# Substitutions in a minibinder against a DUF6265 protein

The target was a DUF6265 domain-containing protein from Pseudomonadota.

Target sequence: MKARVSVIAAAVLLSLSLSVKAHAGDLPDWLTGEWRQDRGDRWDEEVWTLPRGGMMIGVGRAGRGDSLRSWEVMRIVRAADGTLTFHGAPEGGPATVFPLVGQGVREISFANPDHDYPQRIRYWREGRLLMAETSKMDGSAAQSWTYSPAGE

Starting binder sequence: PNLMYEPKYSEAQEDAIVEQFQEVLRKMSPEDRQRFLREFKEQHPNDPQAIAVLREAIEAVDREQ

Computed backbone of the complex, before any changes:
């Protein structure tokens, strides 16, 4: 009884101390807006709401001329304990969750090493532009976007 | 951003794939194009980029009509 109780208590405490690393952060209000990249007839866009109620909601689309290639819905969620997660749902399917792994003044990174692709998602600002990058954990298979504010 | 697939084809390769299939797609009915897409997904479940490129090509052909 005593030895079993002690081992269980130690295992529970160790389990709690080894829980998934939770990164606290601030919702990236600098991501808010309508963003577009045009390269010839190819286009990519994202739209993000202002932070409200611990959440930012985003949508993304990509295509060529009048043809849609892909779309996605996204959320960045700040839990009551302050941790941030990115939720990506391509074409209305099941969401994949990417915990916050880094944040700066106008830069934010999320990662999920257990996902196939992407494993990392990064946003940052360069002047008036919004930059985005997806990749594997080691930076391979990187794809990037240079977005301008739409309507300006 | 791209939350769907690891990119395996360049944009130039995607364009070539689209062009290569458009003539065949134009000879199909809209119903046959959707059947072709469904069968392509079943036969190539591990190539989501190709599926997305095919969907785009079908939408382009549908719009021409």
């Amino acid at each position: 009884m005593k030895a079993r109780v002690s081992v269980i208590a130690a295992a529970v405490l160790l389990s709690l101390s080894l829980s998934v690393k939770a990164h606290a952060g601030d919702l990236p209000d600098w991501l808010t807006g309508e963003w577009r990249q045009d390269r010839g007839d190819r286009w990519d866009e994202e739209v993000w709401t202002l932070p409200r109620g611990g959440m930012m909601i985003g949508v993304g689309r990509a295509g060529r001329g009048d043809s849609l290639r892909s779309w996605e819905v996204m959320r960045i969620v700040r839990a009551a304990d302050g941790t941030l997660t990115f939720h990506g749902a391509p074409e209305g399917g099941p969401a994949t969750v990417f915990p916050l792994v880094g944040q700066g003044v106008r830069e934010i990174s999320f990662a999920n090493p257990d996902h196939d692709y992407p494993q990392r998602i990064r946003y940052w600002r360069e002047g008036r532009l919004l930059m985005a990058e997806t990749s594997k954990m080691d930076g391979s298979a990187a794809q990037s976007w240079t977005y301008s504010p739409a309507g300006e | 951003p791209n939350l769907m697939y690891e990119p395996k084809y360049s944009e130039a390769q995607e364009d070539a794939i689209v062009e290569q299939f458009q003539e065949v797609l134009r000879k199909m009915s809209p119903e046959d194009r959707q059947r072709f897409l469904r069968e392509f997904k079943e036969q190539h479940p591990n190539d989501p980029q190709a599926i997305a490129v095919l969907r785009e090509a079908i939408e382009a052909v549908d719009r021409e009509q």

Every structure and effect reported here was a computed prediction rather than a measurement.

## A60->M

The A60->M substitution in helix 3 boosted predicted affinity, and this mutant became the parent sequence. Alanine had made a backbone hydrogen bond to target S67, which methionine only grazed. Binder P1 gained packing on target M74, but binder L3 lost its backbone hydrogen bond to target E72, and binder E56 its salt bridge with target R64. These contacts did not explain the gain.

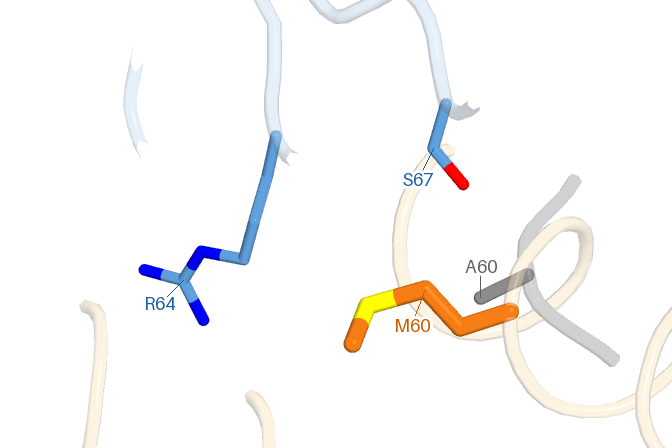
A60->M, with the old side chain in gray, the new one in orange, and target R64 and S67 in blue. Each close-up shows one of several predicted models, with close polar atoms joined by dashes; the discussion ignores those that don't recur across predictions.

## E59->I

Applied to helix 3, E59->I was predicted to be neutral for binding and was not kept. Glutamate's hydrogen bond to the backbone of target L68 gave way to isoleucine packing against target S67. Binder L3 recovered its bond to target E72, while binder P1 left target M74. The gains and losses may have cancelled out.

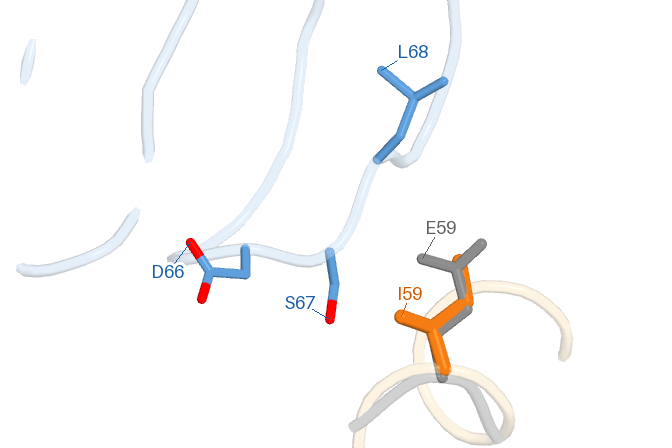
E59->I beside target D66, S67 and L68.

## P7->V

P7->V, in the N-terminal loop, amounted to a large downgrade in modelled binding and was dropped. Proline had rested against target Y117 and Q143. The mutant could not be placed reliably on the target, so its contacts were unknown. Proline restricts the backbone, and may have held the loop in a shape that the similarly sized valine could not maintain.

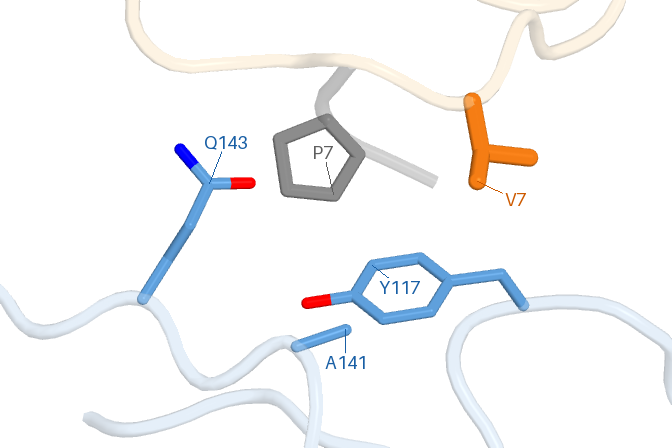
P7->V laid onto the parent's pose, with target Y117, A141 and Q143.

## P1->Y

The P1->Y mutant was compared with the parent sequence, and its predicted binding was judged far worse. Proline, which was retained, sat at the tip of the loop against target M74, Y123, T134 and W145. With tyrosine there, no dependable binding position emerged. Its larger ring probably did not fit this mostly hydrophobic site.

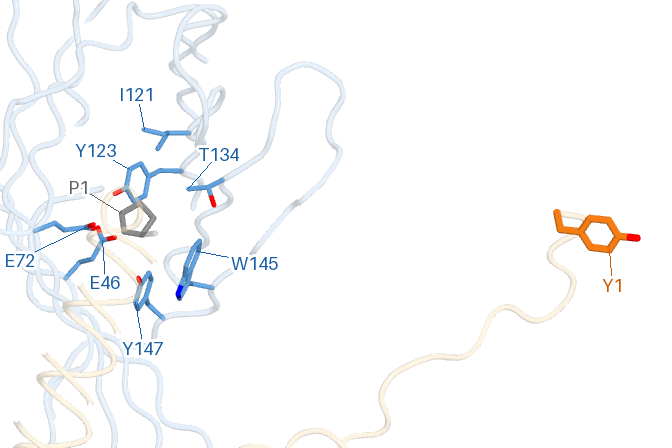
P1->Y laid onto the parent's pose, among target residues including Y123, T134 and W145.

## E11->Q

The E11->Q substitution in helix 1 spared predicted affinity, and the parent sequence stayed as it was. Glutamate had formed a salt bridge with target R39 and a backbone hydrogen bond to target R42, against which it also packed. Glutamine kept only the packing, suggesting that the two polar contacts contributed little.

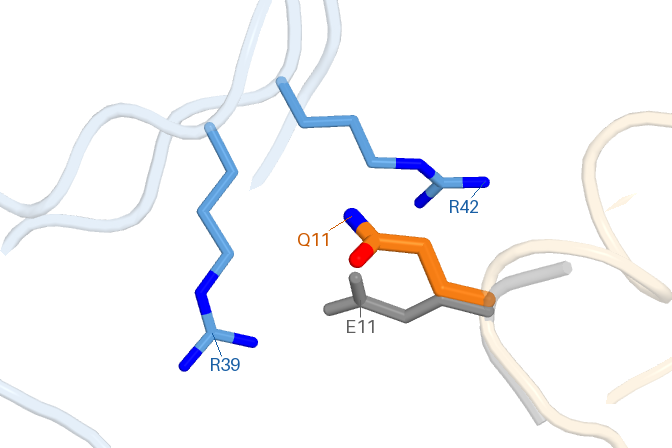
E11->Q beside target R39 and R42.

## Y5->H and E6->M

Applied together in the loop, Y5->H and E6->M were predicted to be detrimental to binding and were not adopted. Position 5 made only glancing contacts with either side chain. E6 had packed against target Y117 and A141 and formed a salt bridge with target K136, whereas methionine lay against Y117 and K136 with no charge to pair. Losing that bridge was a plausible cause, although the two substitutions were not tried separately.

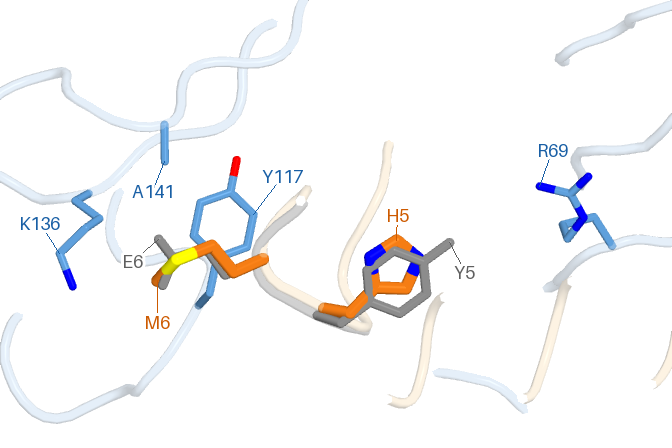
Y5->H and E6->M with target R69, Y117, K136 and A141.

## E59->Q

E59->Q in helix 3 was a large upgrade to predicted binding and entered the parent sequence. Glutamine preserved the hydrogen bond to the backbone of target L68 and added packing against target S67 and L68. Binder L3 regained its backbone bond to target E72, and binder M4 and A52 settled against target S70 and R69, respectively.

Isoleucine had also removed the charge here and restored the L3 bond, without benefit. Glutamine's advantage may therefore have come from being uncharged while still able to hydrogen-bond to the target strand.

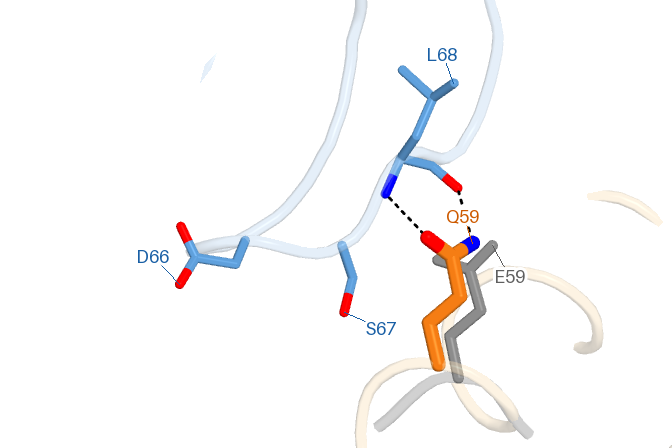
E59->Q beside target D66, S67 and L68.

## L3->W

Set against the parent sequence, the L3->W loop mutant was judged far worse in computed binding and was discarded. Leucine had nestled among target E72, M74, F86, G88, P90, P118 and I121, with a backbone hydrogen bond to E72. Tryptophan only brushed the surface.

The loop's other contacts shifted too. Binder Y5 found hydrogen bonds to target R69 and Q143, but binder N2 lost target Q143 and W145, and binder M4 lost target S70. The indole was probably too bulky for the pocket that leucine filled.

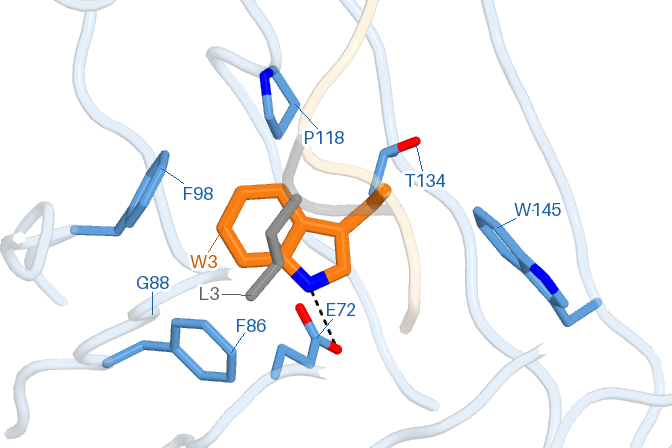
L3->W among target residues including E72, F86, G88, P118 and W145.

## P48->K

The P48->K substitution in helix 3 left predicted affinity about the same and was not carried forward. Neither residue made a lasting contact with the target, which probably explained why so different a side chain was tolerated.

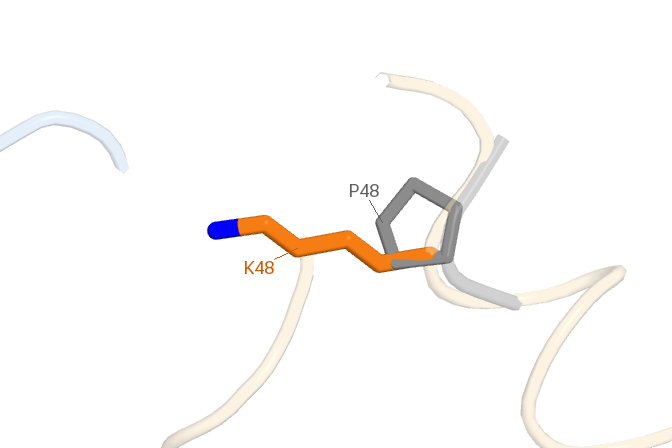
P48->K, with no target residue close enough to be drawn.

## N2->D and E6->Y

Introduced together into the loop, N2->D and E6->Y were predicted to be highly detrimental to binding and were rejected. Asparagine had hydrogen-bonded to target Q143. Aspartate stayed against target W145 but bonded to target S70 instead, bringing its negative charge close to target E72.

Tyrosine at position 6 kept the packing on target Y117 and A141 and removed a like-charge pairing with target D116, but gave up the salt bridge with target K136. The new repulsion, the missing bridge or both could have caused the decline.

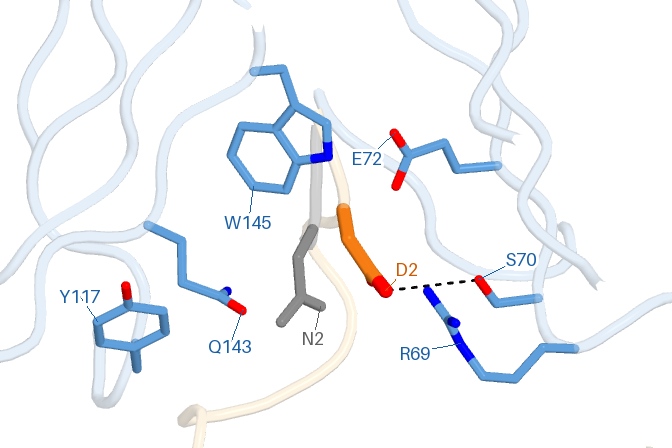
N2->D among target residues including S70, E72, Q143 and W145.

## A52->V and E56->M

The helix 3 pair A52->V and E56->M was an upgrade to modelled binding, and both joined the parent sequence. Valine packed against target R69, as alanine had. At position 56, glutamate had made a salt bridge with R69 and a hydrogen bond to the backbone of target R64, while methionine packed against both arginines.

Binder Y5 gained a hydrogen bond to target R69 and binder N2 gained packing on target Q143, though binder L3 lost its bond to target E72 and binder M4 its contact with target S70. Arginine's hydrocarbon stem may have suited the nonpolar side chains, but neither substitution could be credited alone.

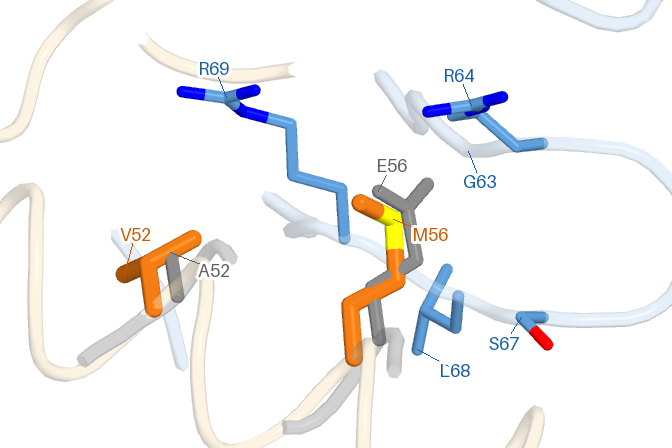
A52->V and E56->M beside target residues including R64, S67 and R69.

## Y5->W and R55->Y

The mutant combining Y5->W in the loop with R55->Y in helix 3 was judged worse than the parent sequence in predicted binding and was set aside. Tryptophan exchanged tyrosine's hydrogen bond to target R69 for packing on target R69 and S70. Binder R55 had bonded to the R69 backbone and formed a salt bridge with target E91, whereas its replacement scarcely reached target L68 and R69. Both positions lost polar contacts, and either loss may have mattered.

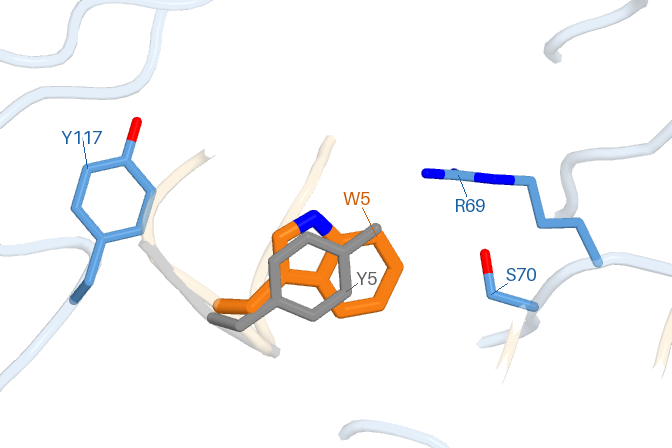
Y5->W beside target R69, S70 and Y117.

## R63->A

The R63->A substitution near the end of helix 3 spared computed affinity but was not kept. Arginine had packed against target D66 and hydrogen-bonded to its backbone and to target S67. Alanine made no persistent contact, so these interactions appeared to be dispensable.

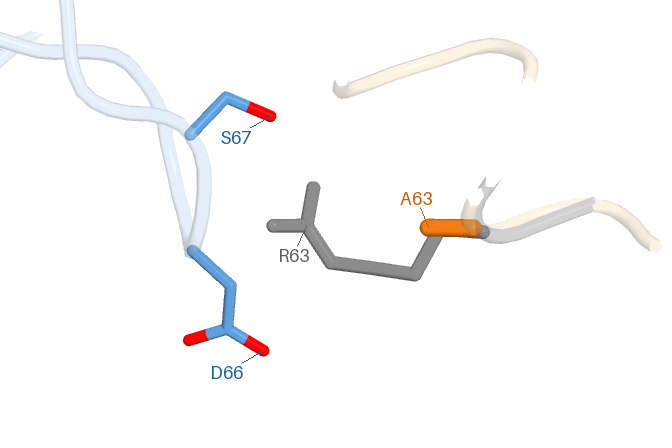
R63->A beside target D66 and S67.

## Q49->D

Applied to helix 3, Q49->D was predicted to be detrimental to binding, so glutamine stayed. It had only skimmed target R69, and aspartate formed no stable contact despite its complementary charge. Binder N2 also lost its packing on target Q143. These small changes gave no clear reason for the decline.

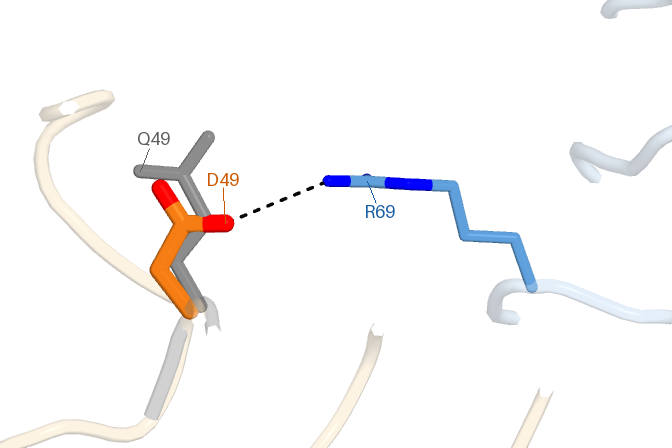
Q49->D with target R69.

## E11->D

E11->D in helix 1 was a neutral substitution for predicted binding and was not adopted. The shorter aspartate retained glutamate's contacts with target R39 and R42 and added a salt bridge with R42, while binder N2 stopped packing on target Q143. Together with E11->Q, this suggested that neither adding nor removing a bridge here mattered much.

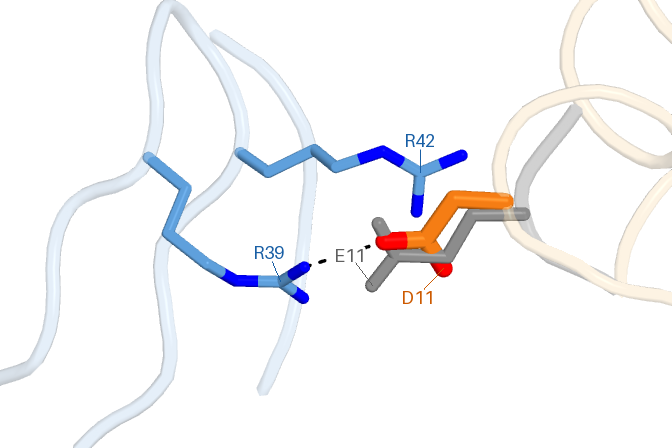
E11->D beside target R39 and R42.

## V52->A and M56->I

Compared with the parent sequence, the helix 3 mutant carrying V52->A and M56->I was judged worse in modelled binding and was dropped. Alanine still touched target R69. Isoleucine also kept R69, but packed against target S67 in place of target R64. The smaller side chain at 52 or the shorter, branched one at 56 may have covered the arginines less well, though their effects could not be separated.

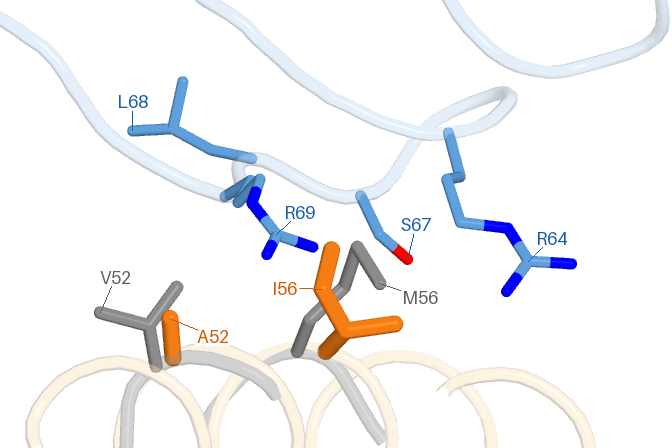
V52->A and M56->I with target R64, S67, L68 and R69.

## D15->N

The D15->N substitution in helix 1 left predicted affinity essentially unchanged, and the parent sequence was retained. Aspartate's salt bridges with target R42 and R64 became hydrogen bonds to the same residues, and binder E11 lost its backbone bond to R42. A neutral polar group apparently served as well as a charge.

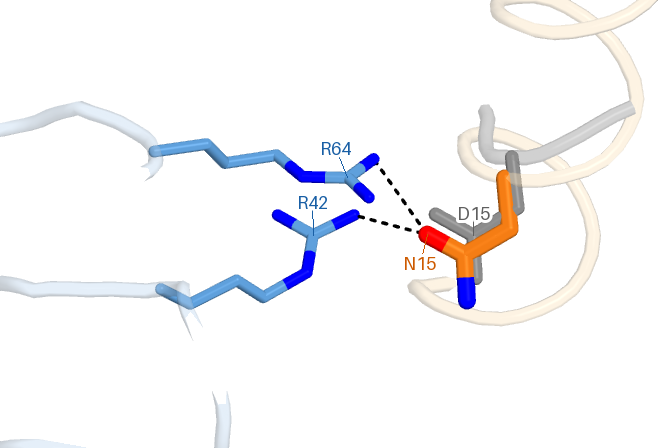
D15->N beside target R42 and R64.

## The design with A52->V, E56->M, E59->Q and A60->M

The best design overall carried these four substitutions, all in helix 3. It was predicted to bind far better than the starting binder, with a confidently modelled interface in which binder M60 now packed against target R64.

Final sequence: PNLMYEPKYSEAQEDAIVEQFQEVLRKMSPEDRQRFLREFKEQHPNDPQAIVVLRMAIQMVDREQ

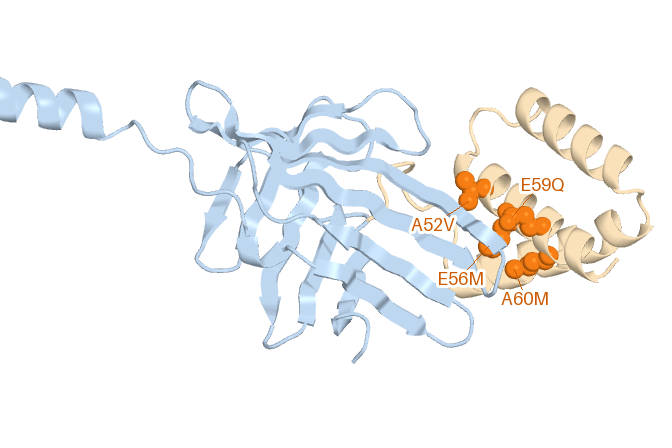
The final complex, with the target in pale blue, the binder in pale orange and the side chains that differ from the start as orange spheres.

## What the predictions favored

The binder's N-terminal loop appeared to anchor the interface, and every mutant that altered it lowered predicted binding. The predictions favored proline at position 1 against target Y123 and W145, leucine at 3 in the pocket around target M74, F86 and I121, and proline at 7 against target Y117. Evidence from paired substitutions, which was less certain, supported keeping binder N2 and Y5 for hydrogen bonds, and binder E6 and R55 for salt bridges with target K136 and E91, respectively.

The predicted gains came where helix 3 met the target stretch from R64 to R69. The clearest preference was for glutamine at 59, an uncharged partner for the backbone of target L68. Methionine at 60 was also favored, as was valine at 52 together with methionine at 56, all offering nonpolar surface to the target's arginines. Binder positions 11, 15, 48 and 63 tolerated the substitutions tried.

The predictions argued most strongly against bulky aromatics at binder positions 1 and 3, valine at 7, and aspartate at 2 combined with tyrosine at 6. They also disfavored aspartate at 49 and the pairing of alanine at 52 with isoleucine at 56.